# Shaping a Minibinder Against a HEPN Domain

An arginine on one of the target's helices met the tip of the starting binder, forming salt bridges with its aspartates. The target was a HEPN domain-containing protein from Streptosporangiaceae, and the binder was a three-helix minibinder of 93 residues.

Target sequence: MRWTLGEDTIRRLLTERELQRVQLARETAKTMLAAAESHLASVGKIRDDDPEGAYTLCYDAARKACAALLQAQGLRATSAGGHIALKDAVVAQFASTPEGRPLRRLDQMRRRRNVVEYGSQPGESVTAAELCGQVMTRLDLF

Starting binder: SMDDEIDEALLLAFYMAVNKYKAILYAELMEKGPDITEKDIIEYKIKFLKVAVRLLKIFIKNVNNKEFKKLAKKELKKVKKKLKEAKKKRKKN

Structure prediction before any mutation:
Amino acid sequence: MRWTLGEDTIRRLLTERELQRVQLARETAKTMLAAAESHLASVGKIRDDDPEGAYTLCYDAARKACAALLQAQGLRATSAGGHIALKDAVVAQFASTPEGRPLRRLDQMRRRRNVVEYGSQPGESVTAAELCGQVMTRLDLF
Amino acid sequence: SMDDEIDEALLLAFYMAVNKYKAILYAELMEKGPDITEKDIIEYKIKFLKVAVRLLKIFIKNVNNKEFKKLAKKELKKVKKKLKEAKKKRKKN
């Protein structure tokens, strides 16, 4: 998927200097796979003894993946934009498509929104199992 | 619970890792330019499917949620089938 989806959001973030254009950088598939495998396996090893560390490791891995996706497009978040501009740029490009829809839901959940108070959070709700199913059906789409 | 939060965070990390891999492989394929062949596409699809199998296995091993495991195991079977079909198609070409 190219970043033509979400162009208005990308343009705004560039204009506001929350994103910047950078030289393309590429990570090899081998290096990225080794890192991803290590991060996912480490969560399992530490989650019983250091649950906050396991949670942090998951979100750091996801944040780094978002940064890598943007760098493949020649984009990087500035210090002014931070993690919010990074997340907004990725979500704007992917969440409006069927392939990227789960990213929007997963982003909402990663902020530790484990309880939605009735009457204060109207809108669509999916169970964790339904979200996982959506992720699994979208693995080969992109 | 924290255990549930970790499983949902792990799901996110897993999905982002798969998407990052797809983007890297797509970029490598597009470096061939206009001379991309059907054989090239089949080879990159096989590379992606192998990675998906590996990451699914690791996700299944490290998630505690039983429904997540069930859904991921179901998808692993589908991905393994697609990998076999792609390898068969490669042989024909």
């Amino acid at each position: 998927m190219r970043w033509t989806l979400g162009e208005d959001t990308i343009r705004r973030l560039l204009t506001e200097r929350e994103l910047q254009r950078v030289q393309l950088a590429r990570e090899t598939a081998k290096t990225m796979l080794a890192a991803a495998e290590s991060h996912l396996a480490s969560v399992g090893k530490i989650r019983d003894d250091d649950p906050e560390g396991a949670y942090t490791l998951c979100y750091d891995a996801a944040r780094k993946a978002c940064a890598a996706l943007l760098q493949a497009q020649g984009l990087r978040a500035t210090s002014a934009g931070g993690h919010i501009a990074l997340k907004d740029a990725v979500v704007a490009q992917f969440a409006s498509t069927p392939e990227g829809r789960p990213l929007r839901r997963l982003d909402q959940m990663r902020r530790r929104r484990n309880v939605v108070e009735y009457g204060s959070q109207p809108g669509e709700s999916v169970t964790a199992a339904e979200l996982c199913g959506q992720v699994m059906t979208r693995l080969d789409l992109f | 619970s924290m255990d549930d939060e970790i499983d949902e965070a792990l799901l996110l990390a897993f999905y982002m890792a798969v998407n990052k891999y797809k983007a890297i492989l797509y970029a490598e394929l597009m470096e061939k330019g206009p001379d991309i062949t059907e054989k090239d596409i089949i080879e990159y699809k096989i590379k992606f499917l192998k990675v998906a199998v590996r990451l699914l296995k690791i996700f299944i091993k490290n998630v505690n949620n039983k429904e997540f495991k069930k859904l991921a195991k179901k998808e692993l079977k589908k991905v393994k089938k697609k990998l076999k079909e792609a390898k068969k198609k490669r042989k024909k070409n």

That arginine was R47. Beyond it, the binder's first helix ran along a largely nonpolar face that included target C58, A62 and L103. All structures and binding changes here were computed, not measured.

Each variant was built on, and compared with, the best design so far. Substitutions always refer to the binder.

## Around target L40, R47 and L139

The first variant was A52I+N62S. Binder A52 had no steady contact, while N62 lay against target G44 and made a backbone hydrogen bond to R47. In the modelling, the pair appeared to boost binding, and it was carried forward. I52 reached target L139, and S62 added a hydrogen bond to the backbone of L40. Either could have helped.

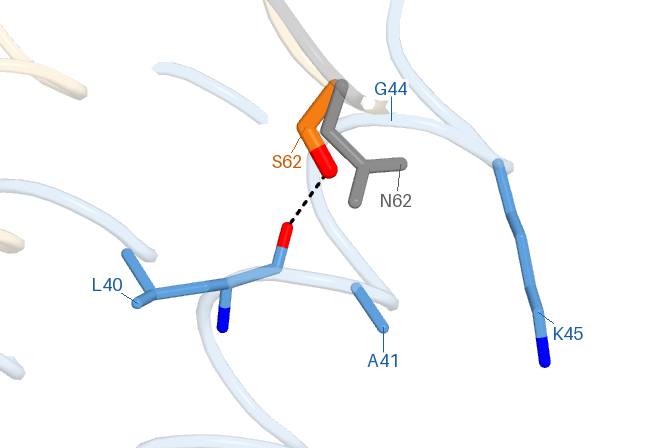
N62S beside target L40, A41 and G44, with the old side chain gray, the new one orange and target residues blue. Each close-up shows one of several predicted models, with close polar atoms joined by dashes; the description keeps to bonds found in a majority of the models.

In F14L+N64D, binder F14 had touched target L40, V135 and L139, and N64 had rested on R47. The predicted interface was about as stable as before, and the pair was left behind. L14 kept only L139. D64 formed a salt bridge with R47 but sat near target D48, whose like charge may have offset it.

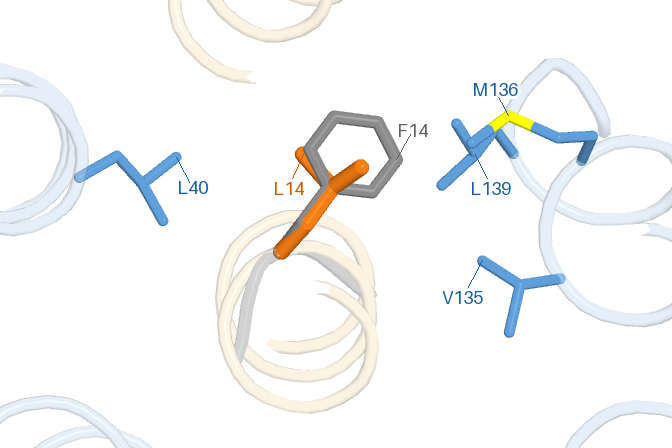
F14L with target L40, V135, M136 and L139.

## The first helix and its neighbors

A9W+K82V replaced an alanine against target Y55 and C58 and a lysine paired with target D140. Following these substitutions, the binder was predicted to bind less tightly. W9 reached target A62 and M109 but left Y55, and V82 lost the salt bridge. Crowding or the missing charge could explain the decline.

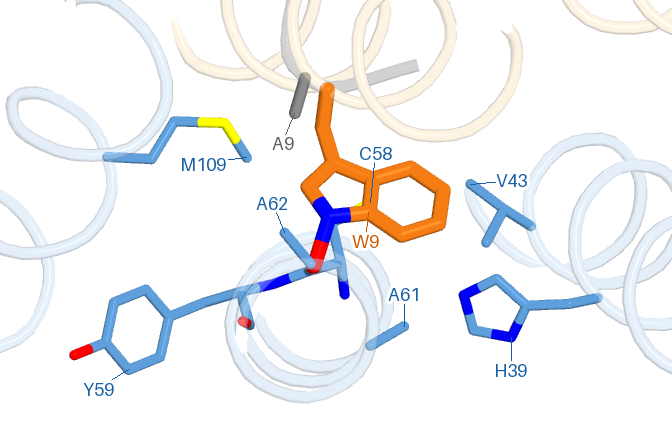
A9W among target C58, Y59, A62 and M109.

In L10I+L56A, binder L10 had contacted target L40, V43 and C58, and L56 had covered M136 and L139. The calculations suggested that the pair compromised binding. I10 lost L40, and A56 had no steady partner, so thinner nonpolar packing was a likely cause.

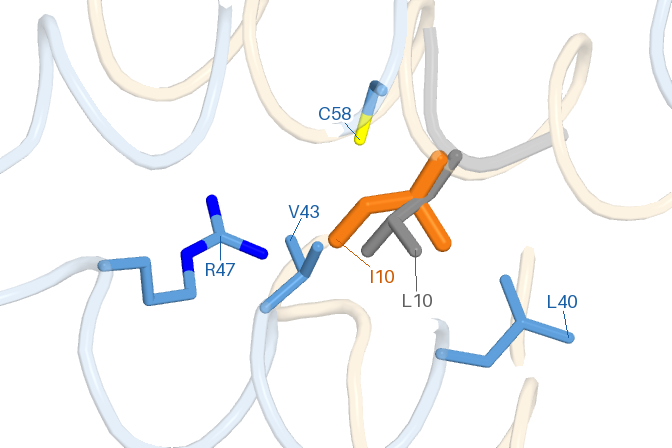
L10I near target L40, V43 and C58.

A9R+V18L changed the alanine beside target Y55 and C58 and a valine on L139. The modelled interface was far less stable. L18 kept L139, while R9 hydrogen-bonded to Y55 and reached Y59. Both bulky replacements for A9 had accompanied losses, suggesting limited room, though neither was tested alone.

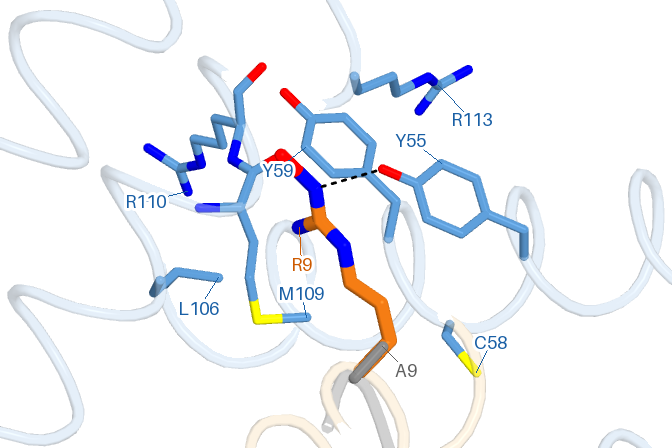
A9R with target Y55, C58, Y59 and M109.

In A17Q+N64D, binder A17 had only grazed target M32 and A36, and N64 had touched R47. This variant was expected to bind about as tightly as the best design so far and was not kept. Q17 settled on A36, and D64 again sat between attraction to R47 and repulsion from D48.

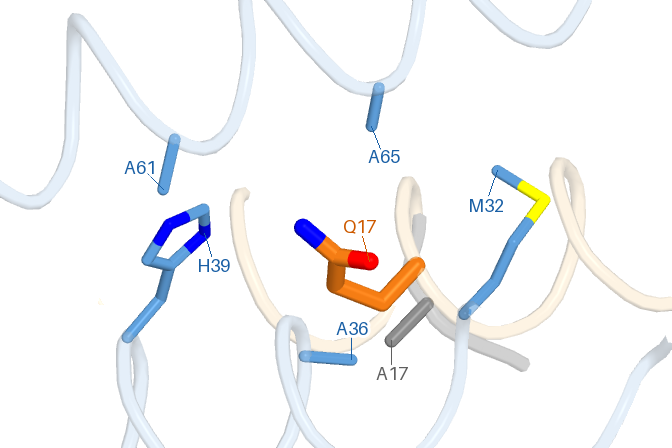
A17Q near target M32, A36 and A65.

Y21R+A23V replaced a tyrosine spanning target A29, M32 and L33 and an alanine just brushing L69. In the predictions, the pair appeared to weaken binding. V23 packed against L69, but R21 retained only L33. A flexible, charged chain probably covered this nonpolar patch less well than a ring.

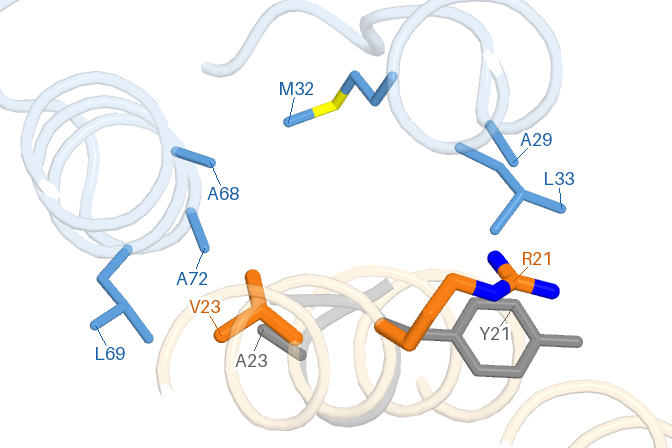
Y21R+A23V with target A29, M32, L33 and L69.

## The flanks at target M136 and E37

In L29V+E75Q, binder L29 had touched target F142, and E75 had lain on M136. The computed interface was plausibly as stable as before, so neither was retained. V29 lost its contact, while Q75 hydrogen-bonded to the backbone of M136, perhaps an even trade.

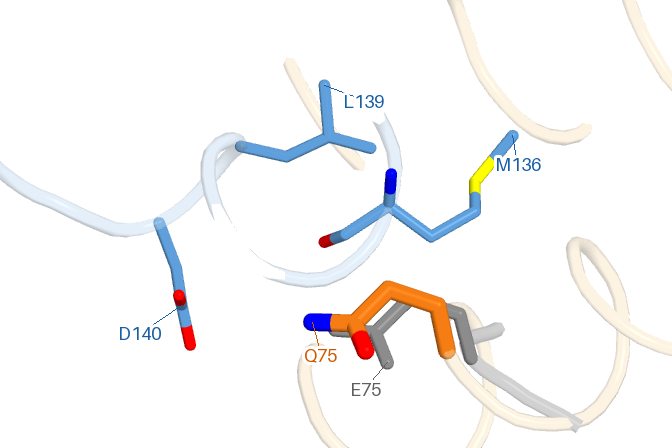
E75Q beside target M136, L139 and D140.

R54M+F59I changed an arginine paired with target E37 and a phenylalanine on M136. Predicted binding stayed about level, and the best design so far stood. M54 scarcely reached E37, and I59 had no steady contact, suggesting that neither original interaction was essential.

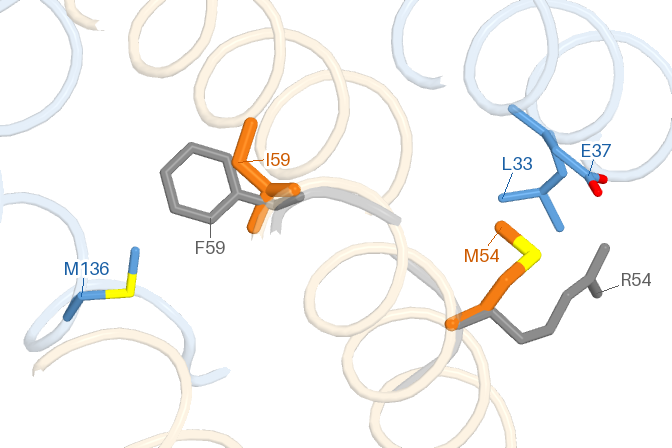
R54M+F59I with target L33, E37 and M136.

In L10I+S62H, binder L10 had touched target L40, V43 and C58, and S62 had hydrogen-bonded to L40 and R47. The pair appeared neutral in the model and was set aside. I10 held only L40, while H62 kept the hydrogen bonds and packed against L40 and A41. Unless H62 compensated, this pointed to L56A as the costlier half of L10I+L56A.

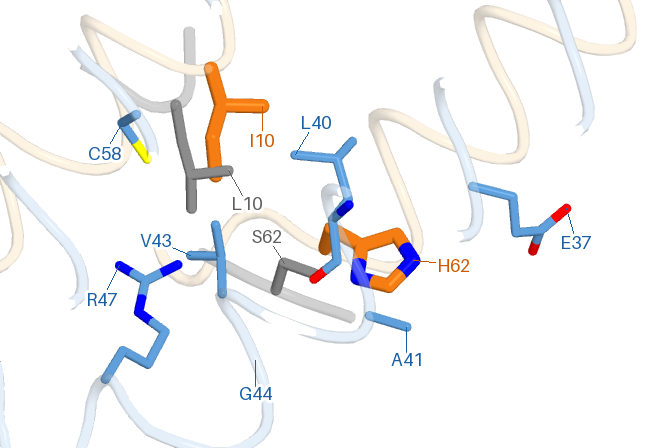
L10I+S62H around target L40, A41, V43 and R47.

## The broad nonpolar face

F14A+Y21R removed one ring from target L40, V135 and L139 and another from A29, M32 and L33. The predicted interface was much less stable. A14 only skimmed L40, and R21 again held just L33. The drop exceeded that of Y21R+A23V, suggesting that position 14 needed some bulk, which leucine had supplied.

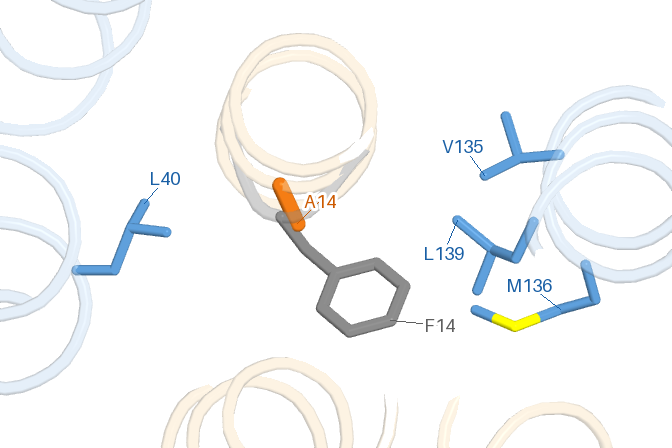
F14A with target L40, V135 and L139.

In L12Y+F68Y, binder L12 had contacted target P102, R105 and M109, and F68 had lain on A128 and C132. Expected binding was about unchanged, and the pair was dropped. Y68 kept the same partners, while Y12 shifted to target A62, L103, L106 and D107, apparently exchanging one patch for another.

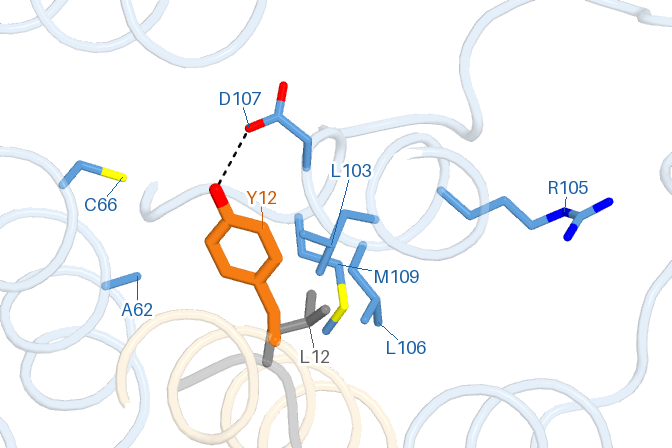
L12Y among target A62, L103, L106 and D107.

A13I+F68E replaced an alanine lightly touching target L40, C58 and A61 and the ring on A128 and C132. The modelling indicated poorer binding. I13 packed against L40, A61 and A62, but binder I6 and A9 changed partners, and E68 lost target C132. A nudged helix or a charge on nonpolar surface may have been responsible.

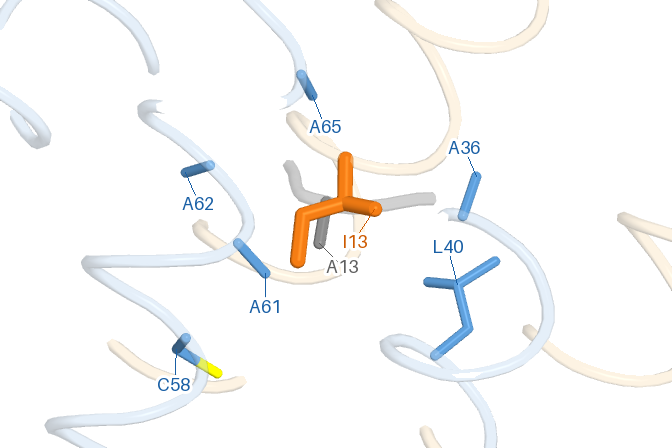
A13I with target L40, C58, A61 and A62.

F59D+E75M changed two residues resting on target M136. The computed interface was plausibly less stable. M75 extended to target L139 and D140, whereas D59 hardly reached M136. Since isoleucine had been tolerated at 59, aspartate's charge was a likelier problem than the missing ring, though E75M could also have contributed.

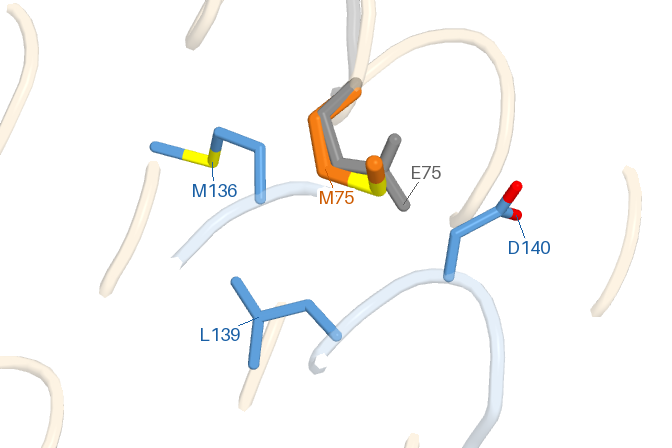
E75M beside target M136, L139 and D140.

In M16I+E75Q, binder M16 had touched target A62, A65, C66 and L103, and E75 had touched M136. The binder was predicted to bind more tightly, and this became the best design so far. I16 kept only A62 and L103, while Q75 reached L139 and hydrogen-bonded to D140. Removing a negative charge near D140 may have helped, but E75Q had brought no gain alongside L29V, so the credit remained uncertain.

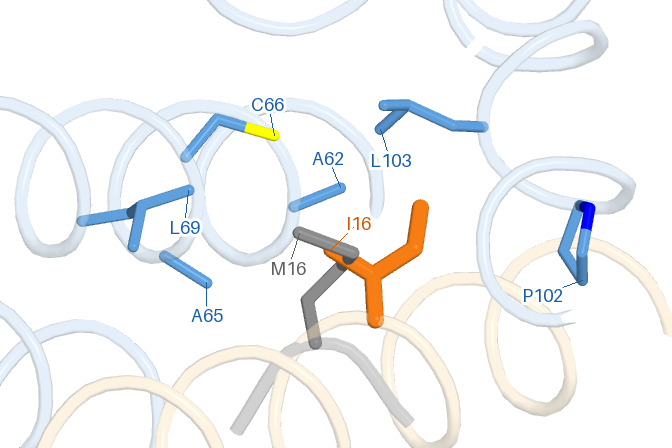
M16I among target A62, A65, C66 and L103.

## From target M136 to the L69 patch

F59L+K78P changed the phenylalanine on target M136 and a lysine with no steady contact. The pair appeared neutral for predicted binding and was not adopted. L59 only brushed M136, again suggesting a dispensable ring. P78 made no contact, and proline's tendency to disrupt helices brought no evident penalty.

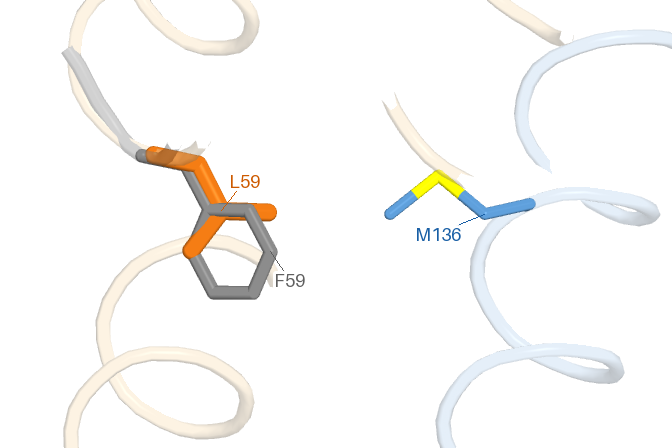
F59L beside target M136.

In I24F+S62R, binder I24 had nestled among target L33, A68, L69 and A72, and S62 had hydrogen-bonded to L40 and R47. The modelled interface was far less stable. F24 exchanged its whole patch for target A29, and R62 bonded to the backbone of A41 but approached the like charge of target K45. Poor fit and repulsion may both have contributed.

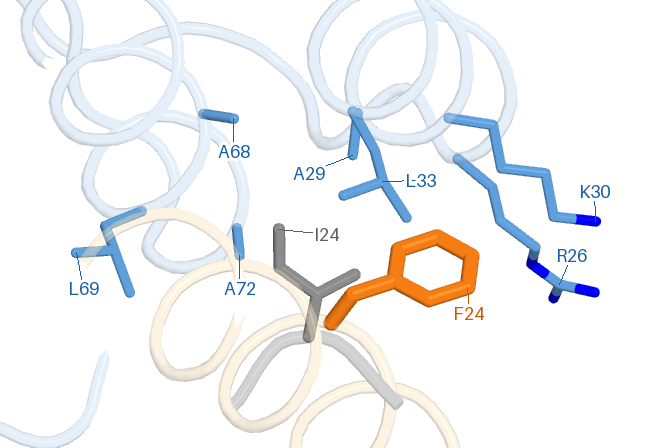
I24F with target A29, L33, A68, L69 and A72.

M2I+K20M replaced a methionine on target P51, E52 and Y55 and a lysine against A65 and L69. The binder was predicted to bind more tightly, and both were kept. I2 touched target P51 and R112, while M20 added C66, V90, F94 and L103 to the lysine's partners. An uncharged chain probably suited this hydrophobic pocket better, although its effect was not isolated.

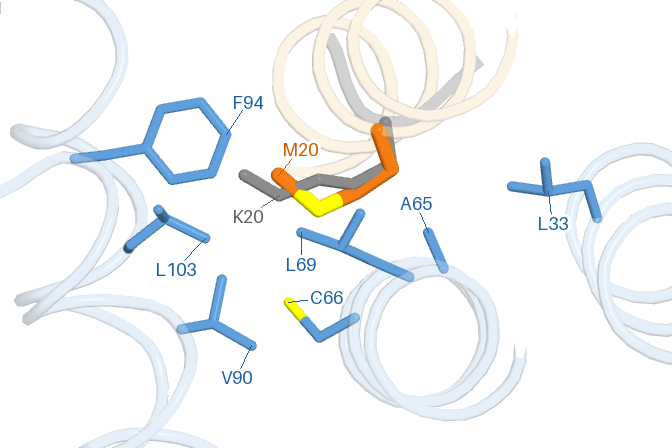
K20M among target A65, C66, L69, V90, F94 and L103.

## What the target favored

The best design overall combined A52I+N62S, M16I+E75Q and M2I+K20M. It was predicted to bind far better than the start, with a confidently modelled interface.

Final binder: SIDDEIDEALLLAFYIAVNMYKAILYAELMEKGPDITEKDIIEYKIKFLKVIVRLLKIFIKSVNNKEFKKLAKKQLKKVKKKLKEAKKKRKKN

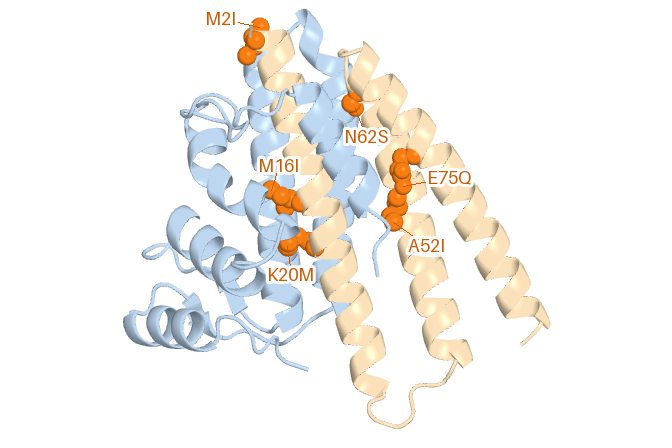
The final complex, with the target pale blue, the binder pale orange and side chains differing from the start as orange spheres.

The predictions favored a largely nonpolar first helix, with alanines at binder positions 9 and 13 facing target C58 and a sizeable hydrophobic residue at 14 near L139. They also favored isoleucine at 16, methionine at 20 reaching target V90 and F94, tyrosine at 21 over L33, and isoleucine at 24 beside L69. Binder I52 and L56 covered target L139 and M136, and an aromatic ring at 68 covered A128 and C132.

At the edges, the preferred designs placed serine at 62 by the backbone of target L40 and glutamine at 75 by D140. They retained the salt bridges from binder D3 and D7 to target R47, which were never varied, and from K82 to D140.

The predictions argued against bulk at 9 or 13, alanine at 14 or 56, phenylalanine at 24, arginine at 21 or 62, and acidic residues at 59 or 68. Because substitutions came in pairs, each of these preferences remained an inference.